# A nanobody against a MarR-type protein from Bdellovibrio

The target is an HTH MarR-type domain-containing protein from Bdellovibrio, or possibly one domain of it: MSNEIPESLRLFLRRNINSVSLLDVLFLLKRGAPQTWSPEELSVEMRTNKSYAASQLAELQALNLIHLDGTKYIYDPSPQDREMIEALESLYNSRRSTVINFIYSQPIDSIRDFADAFKIKKD

The starting binder is a nanobody: QVQLVESGGGLVQSGDSLRLSCTASGRTFGLILMGWYRQAPGKRRELVADIFSSGRAFYADSVKGRFTISRDNTKDTVYLQMNSLKPEDTAVYYCNALDSADQREYWGKGTQVTVSS

Computed backbone of the complex, before any changes:
Amino acid sequence: MSNEIPESLRLFLRRNINSVSLLDVLFLLKRGAPQTWSPEELSVEMRTNKSYAASQLAELQALNLIHLDGTKYIYDPSPQDREMIEALESLYNSRRSTVINFIYSQPIDSIRDFADAFKIKKD
Amino acid sequence: QVQLVESGGGLVQSGDSLRLSCTASGRTFGLILMGWYRQAPGKRRELVADIFSSGRAFYADSVKGRFTISRDNTKDTVYLQMNSLKPEDTAVYYCNALDSADQREYWGKGTQVTVSS
């Protein structure tokens, strides 16, 4: 269907980005690099609560897009992910609605299958 | 501040090959992703192939095994080698680039490819 988004960037979004909020946090840390961020600092900058900011940072860390430098987080994706994030930021600036619509129209079956995989019992 | 100029389009027969070129000019040092889209009459524009400055390339399923994308970063040029062309490949082919330095997207004017049976 709408294959205007490059395949590599679609795959990156499907695997890593489930909300515009998470994407905005990722780009914030990218633009501020090498600045580090605590949940408190992020919550102030994003005008959200500390608990939500902490959850966003934890999610990006679990995806290996940022990591803990002492008690704060720093932007540090792999070279492959870095080039994808750079291209994605340019696409987001030029085709914002297309990226947002893609994020929120991701297949439910893929999410459901992933959740079911963690519940599989070995018999 | 980037301009993209395509060349190499034309009229060919089914089974023939064509090679498209797209050269970028202007402030080109941040072109992280370059590629090709196509639009047939009455259809939506679709991605054909793209390639990162690192050389990593990606293809639409409809062209895998027939088309090859490559890029020469010293000439700011991306190429699309189109083999085993089919009438369904008939479209205007547009060069596209994403620039990470200014965070913008650029498009060429397009070049017509027509494949007759």

The site combines the target's N-terminal stretch, around E4 to S8, with a helical surface from Q80 to S94 and the loop residue R95. The binder's I32 and L33 (CDR1) and L98 (CDR3) gather around target A87, CDR2 faces S8 and E83, and framework Y37 reaches E4 and R95.

Every structure and binding change here is a computational prediction, with nothing observed experimentally. Positions run sequentially along each chain, without an antibody numbering scheme. Mutations are always in the binder, and each design is compared with the reference, the best design so far.

## The loops facing S8 and the helix

The first design changes F to L at position 58, and its predicted engagement with the target fades sharply. In CDR2, F58 packs against target S8, while leucine touches both E7 and S8. The smaller side chain may fit this surface less well, although the contacts alone do not explain the loss.

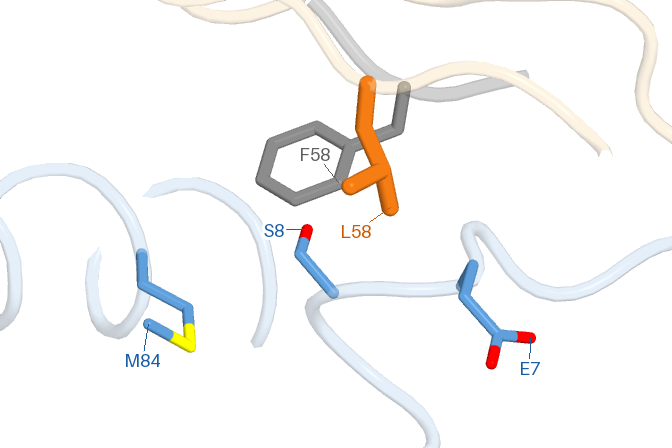
F to L at position 58 near target E7, S8 and M84, with the old side chain gray, the new one orange and target residues blue. The close-ups each come from a single predicted structure, whose polar contacts are dashed; a bond that most other predictions lack is treated as absent in the text.

With F to D at position 58, predicted binding favors the reference by a wide margin. Aspartate replaces the ring against target S8 with a short, charged group. No reliable pose emerges, so the cause remains open.

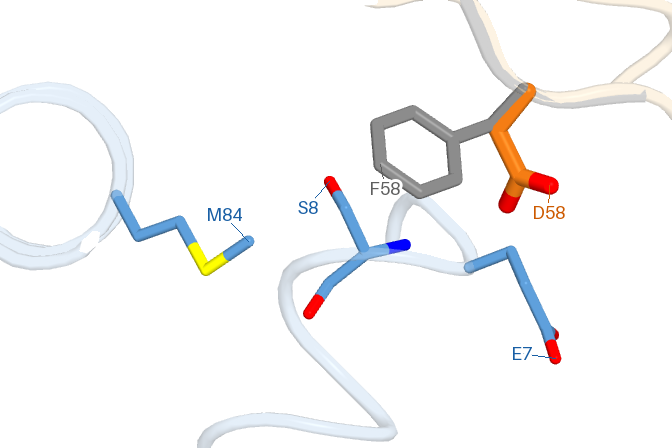
F to D at position 58, laid onto the reference pose beside target E7, S8 and M84.

Mutating S to G at position 100 leaves predicted binding roughly preserved. This CDR3 serine only grazes target E86 and S90, and glycine still grazes S90, so the hydroxyl probably contributes little. The starting design remains the reference.

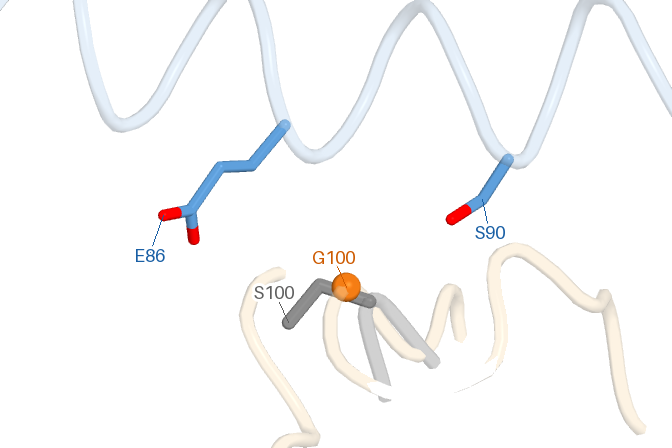
S to G at position 100, with target E86 and S90.

The effect of I to R at position 32 is predicted to be strongly unfavorable. I32 packs against target E83 and A87, and the variant has no dependable pose. Arginine might seem a natural partner for E83, but a long, charged side chain plausibly fits poorly against the small, nonpolar A87.

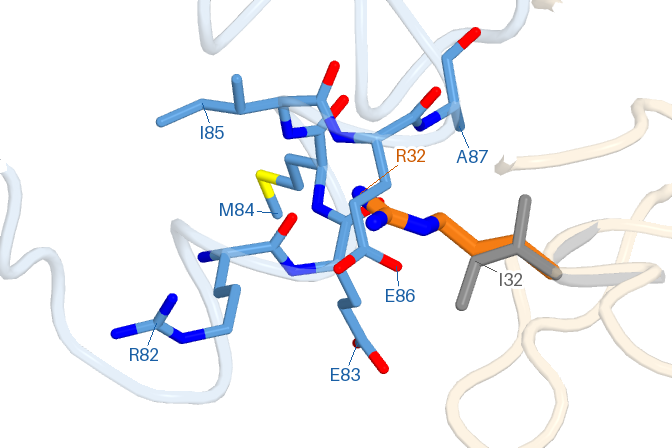
I to R at position 32, laid onto the reference pose near target E83, E86 and A87.

## CDR3 beside S90 and R95

After R to G at position 104, the binder is predicted to bind more tightly. Both residues merely brush target S90. Elsewhere, binder R56 gains a hydrogen bond to the backbone of target Q80, and binder Q103 now bonds to target N93 through its backbone instead of its side chain. Glycine may let the loop settle more easily, though the contacts do not establish this. This design becomes the reference.

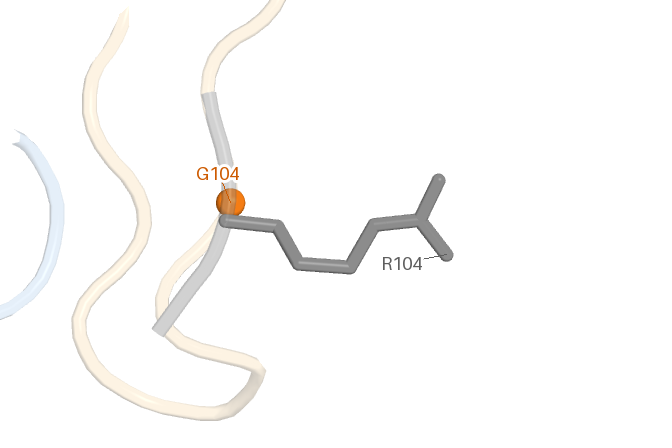
R to G at position 104, with no target residue close enough to be drawn.

Carrying E to Y at position 105, the binder forms a predicted interaction far weaker than the reference's. E105 hydrogen-bonds to target S94 and forms a salt bridge with R95. Tyrosine instead packs on target L91 and R95 and bonds to the E4 backbone, while binder Y37 loses its hydrogen bond to R95. The new packing apparently cannot replace the polar network around that arginine.

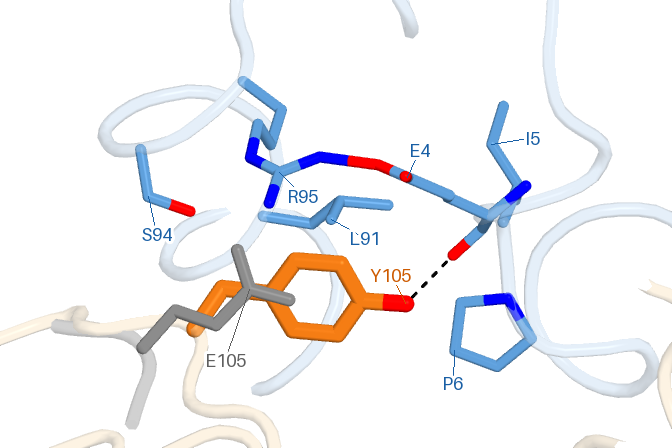
E to Y at position 105, among target E4, L91, S94 and R95.

## CDR2 around E83

The next design pairs F to R at position 52 with Q to D at position 103, and modelled engagement falls steeply. In the reference, F52 lies against target S8, E83 and M84, while Q103 contacts E89 and N93. The variant cannot be placed with confidence. Losing the ring or bringing an acid toward E89 could each be responsible.

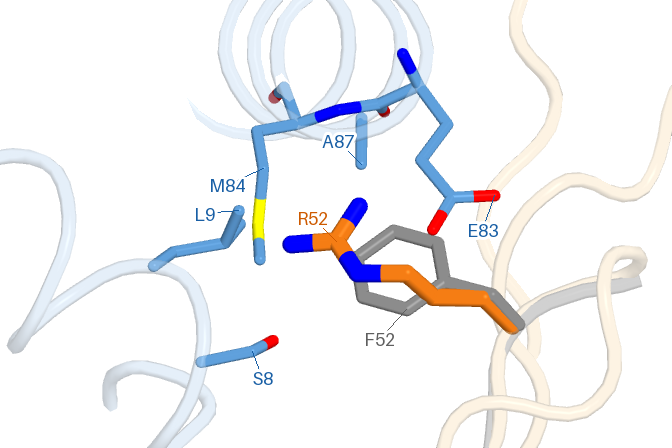
F to R at position 52, laid onto the reference pose near target S8, E83 and M84.

For S to D at position 54 with R to K at position 56, the predicted advantage lies heavily with the reference. S54 hydrogen-bonds to target E83, and R56 forms a salt bridge with it. Lysine keeps the positive charge, but aspartate would set one carboxylate against another. Repulsion is a reasonable guess, with no trustworthy pose to confirm it.

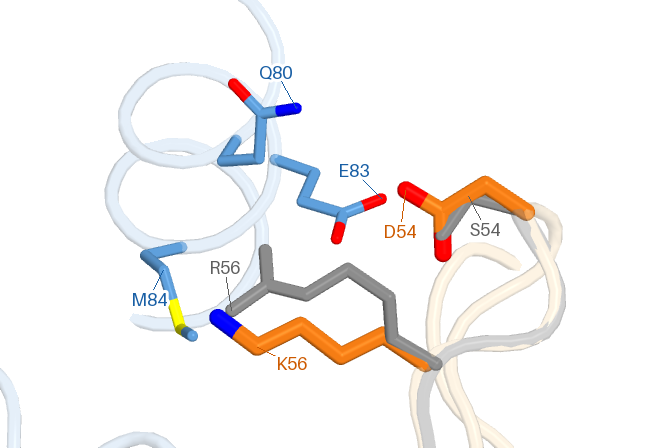
S to D at position 54 and R to K at position 56, laid onto the reference pose by target Q80, E83 and M84.

Mutating R to L at position 56 and S to A at position 100 enhances predicted binding. Leucine keeps the packing on target Q80 but gives up the hydrogen bond to its backbone and the salt bridge to E83. Alanine only skims target E86 and S90, where serine had packed on E86. The contacts do not explain the gain, but the salt bridge appears dispensable. Both mutations enter the reference.

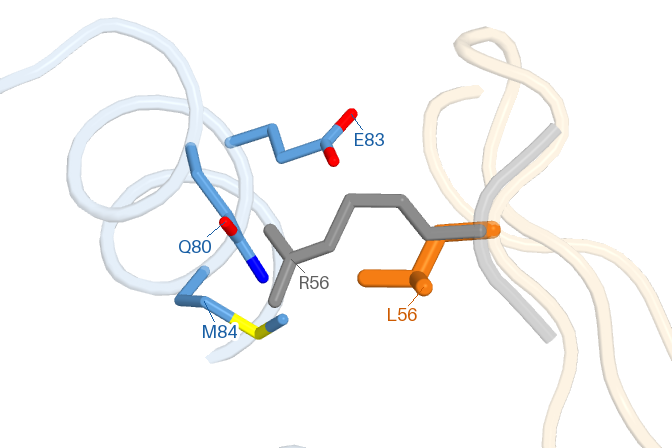
R to L at position 56, with target Q80, E83 and M84.

Combining S to R at position 54 with L to M at position 56 is predicted to be very unfavorable. Arginine replaces serine's hydrogen bond to target E83 with packing and a salt bridge, while methionine contacts M84 instead of Q80. Exposed salt bridges often give little net benefit because both charges must shed water, which may apply here, though either mutation could cause the loss.

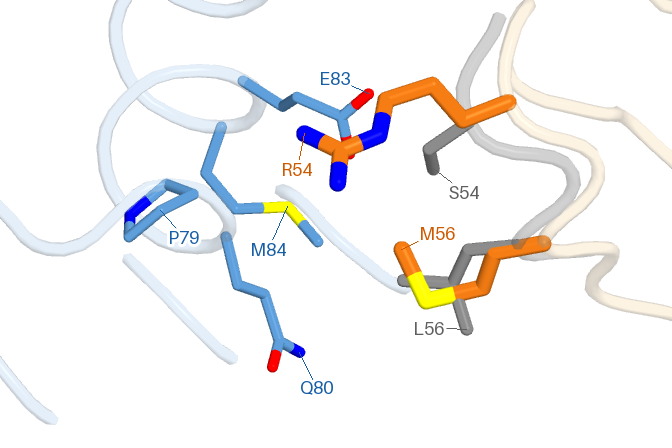
S to R at position 54 and L to M at position 56, near target Q80, E83 and M84.

## Across the helix and the N-terminal stretch

After I to P at position 32, D to E at position 50, L to I at position 98 and E to R at position 105, the binder is predicted to bind much more loosely. No convincing pose remains. The reference uses I32 and L98 to cover target A87, while D50 scarcely reaches P6. Reversing the charge opposite target R95 is an obvious suspect, but it is not isolated.

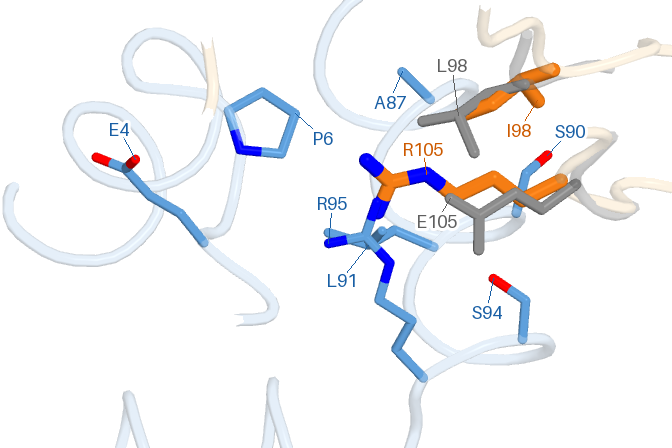
L to I at position 98 and E to R at position 105, laid onto the reference pose near target A87, L91 and R95.

Carrying F to L at position 58, Y to S at position 59, N to F at position 96 and G to P at position 104, the binder is expected to interact far more weakly than the reference. Its pose is unresolved. Of the replaced residues, only F58 has substantial contact, now with target E7, S8 and M84. Leucine there has already fared poorly alone, and proline may additionally constrain CDR3.

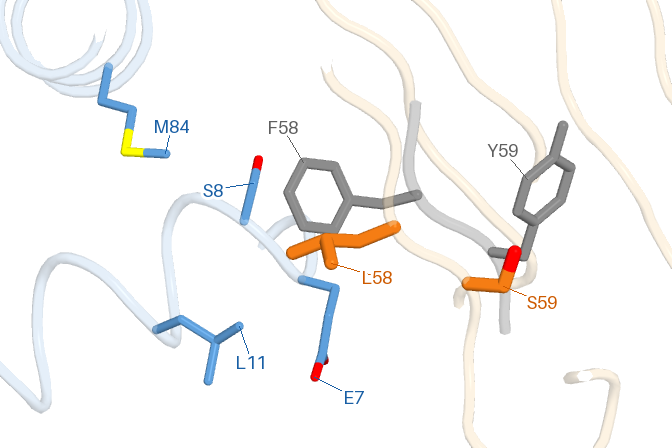
F to L at position 58 and Y to S at position 59, near target E7, S8 and M84.

With I to V at position 32, F to L at position 52, S to G at position 54 and A to T at position 100, computed engagement fades greatly. Valine keeps target E83 and A87 and adds E86, which threonine also packs against. Leucine retains target E83 and M84 but loses S8 and A87, and glycine bonds to E83 only through its backbone. The thinner CDR2 contact is a plausible cause.

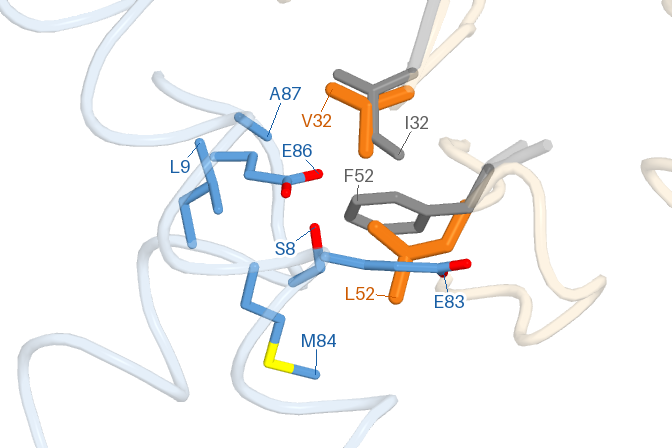
I to V at position 32 and F to L at position 52, with target S8, E83, M84, E86 and A87.

For I to V at position 32, F to D at position 58, D to S at position 99 and Q to A at position 103, the predicted advantage goes to the variant. Valine again adds packing on target E86. Aspartate hydrogen-bonds to both the side chain and backbone of target S8, despite the like charge of E7 nearby. S99 and A103 keep the backbone hydrogen bonds to target S90 and N93, and A103 still packs on E89.

All four mutations enter the reference, and none can take sole credit. Aspartate at 58 fared badly alone, so its value seems to depend on the surrounding sequence. Removing the acid at 99 might offset the added charge against this acidic site.

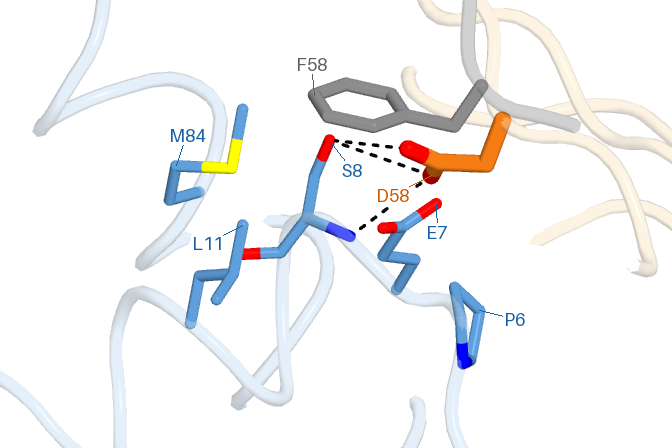
F to D at position 58, with target P6, E7, S8 and M84.

Mutating S to G at position 99 and G to Y at position 104 greatly diminishes predicted binding, and the pose becomes uncertain. In the reference, S99 bonds to target S90 through its backbone and G104 hardly touches it. Glycine could in principle keep that bond, so an altered CDR3 shape is a possible explanation.

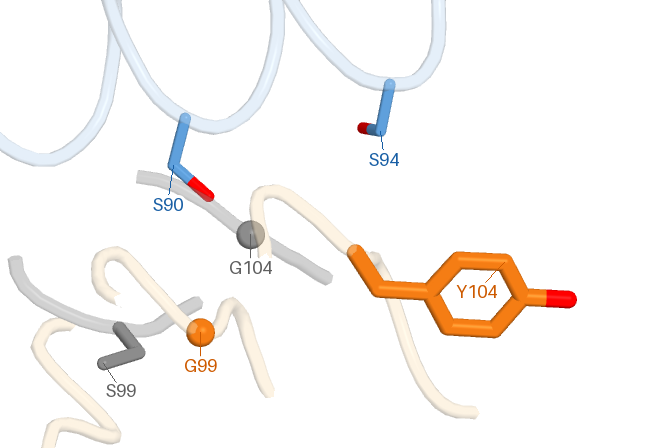
S to G at position 99 and G to Y at position 104, near target S90 and S94.

## CDR2 and CDR3 together

The combination of F to T at position 52, S to Y at position 54, D to Q at position 58 and G to E at position 104 is predicted to be highly unfavorable. The binder adopts a different pose. T52 and Y54 leave target E83 for a patch around V20 and D24, Q58 moves from S8 to N93 and R96, and E104 has no stable partner. Replacing so many CDR2 contacts probably removes what holds the original orientation.

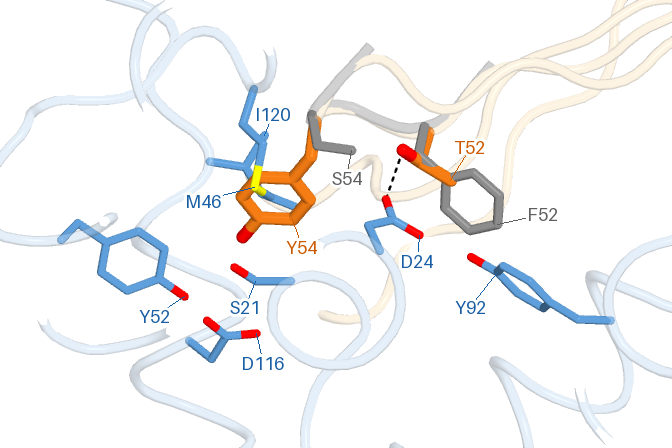
F to T at position 52 and S to Y at position 54, with the old binder laid onto the new pose near target S21, D24 and M46.

After F to L at position 52 and L to V at position 98, the binder is expected to bind far less tightly, and no credible pose is found. F52 covers target S8, L9, E83 and M84, while L98 covers A87, S90 and L91. Both replacements are hydrophobic but smaller, suggesting that reach matters in at least one place.

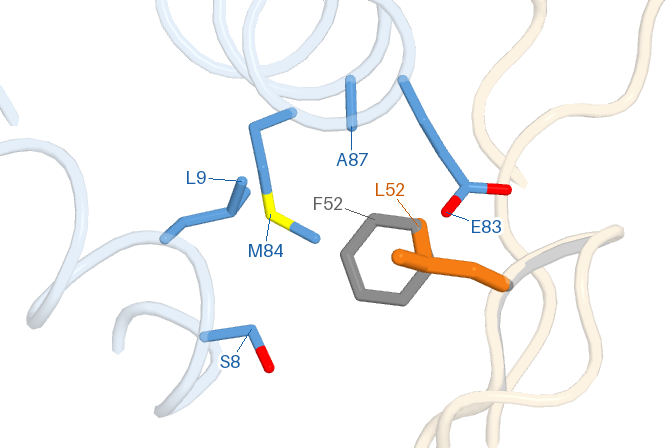
F to L at position 52, laid onto the reference pose near target S8, L9, E83 and M84.

Carrying L to N at position 56 and G to Y at position 104, the binder makes a much weaker predicted interaction than the reference. Position 56 stays peripheral, brushing target E83 instead of S8, Q80 and M84. Y104 gains a backbone hydrogen bond to target S90, but framework L47 loses its hold on target E4, and Y37 trades target S2 for the E4 backbone. These shifts do not clearly explain the loss.

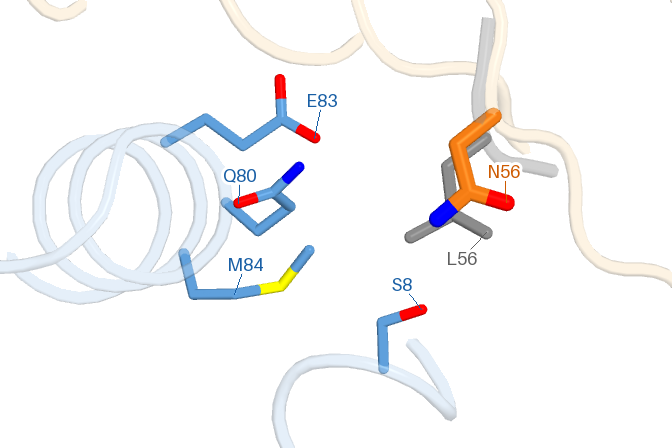
L to N at position 56, with target S8, Q80, E83 and M84.

With S to R at position 54, Y to N at position 59, A to P at position 100 and A to E at position 103, predicted engagement drops sharply. The pose changes: R54 leaves target E83 for V44 and E45, P100 leaves E86 for S21 and D24, and E103 leaves E89 and N93 for the target's Y104. Position 59 loses its faint contact with target E7. Bulk at 54 or an acid facing E89 may disfavor the original site.

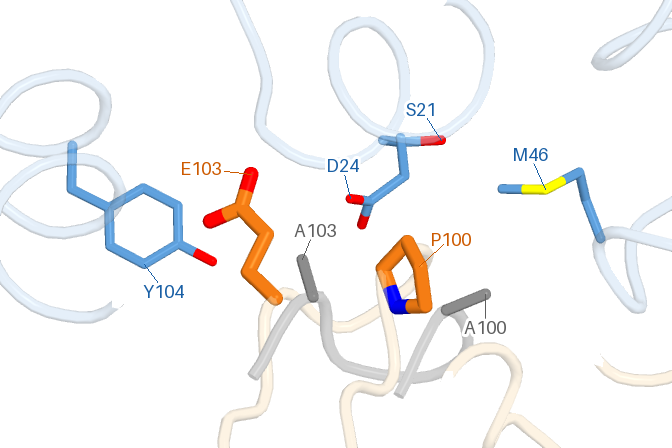
A to P at position 100 and A to E at position 103, with the old binder laid onto the new pose near target S21, D24, M46 and Y104.

## What the interface asks of a binder

The best design carries V32, L56, D58, S99, A100, A103 and G104. It has a confidently modelled interface and is predicted to bind far better than the start.

Its sequence is: QVQLVESGGGLVQSGDSLRLSCTASGRTFGLVLMGWYRQAPGKRRELVADIFSSGLADYADSVKGRFTISRDNTKDTVYLQMNSLKPEDTAVYYCNALSAADAGEYWGKGTQVTVSS

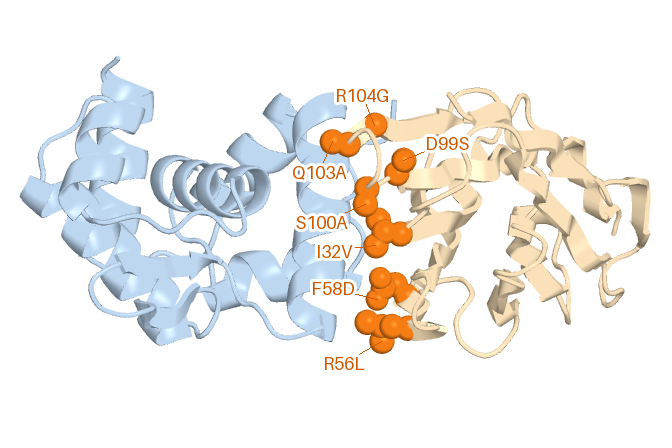
The whole final complex, with the target pale blue, the binder pale orange and side chains that differ from the start as orange spheres.

The predictions favor a hydrophobic center, with binder V32, L33 and L98 around target A87 and F52 spanning S8, L9, E83 and M84. Around it, they favor serine at 54 to hydrogen-bond with target E83, and glutamate at 105 to pair with R95. Framework Y37, R45, L47 and W107 hold the target's N-terminal stretch, though none is mutated here.

In CDR3, positions 99 and 103 bond to target S90 and N93 through their backbones, and small residues suffice there and at 100. Glycine at 104 is the only gain isolated to one mutation. Position 56 accepts leucine, while 58 can use either phenylalanine packing or, in the right background, aspartate hydrogen bonds to target S8.

The predictions argue against arginine at 32, leucine at 58 and tyrosine at 105. On the weaker evidence of combined mutations, they also discourage replacing F52, shortening L98, putting bulk or charge at 54, placing an acid at 103, or giving up glycine at 104.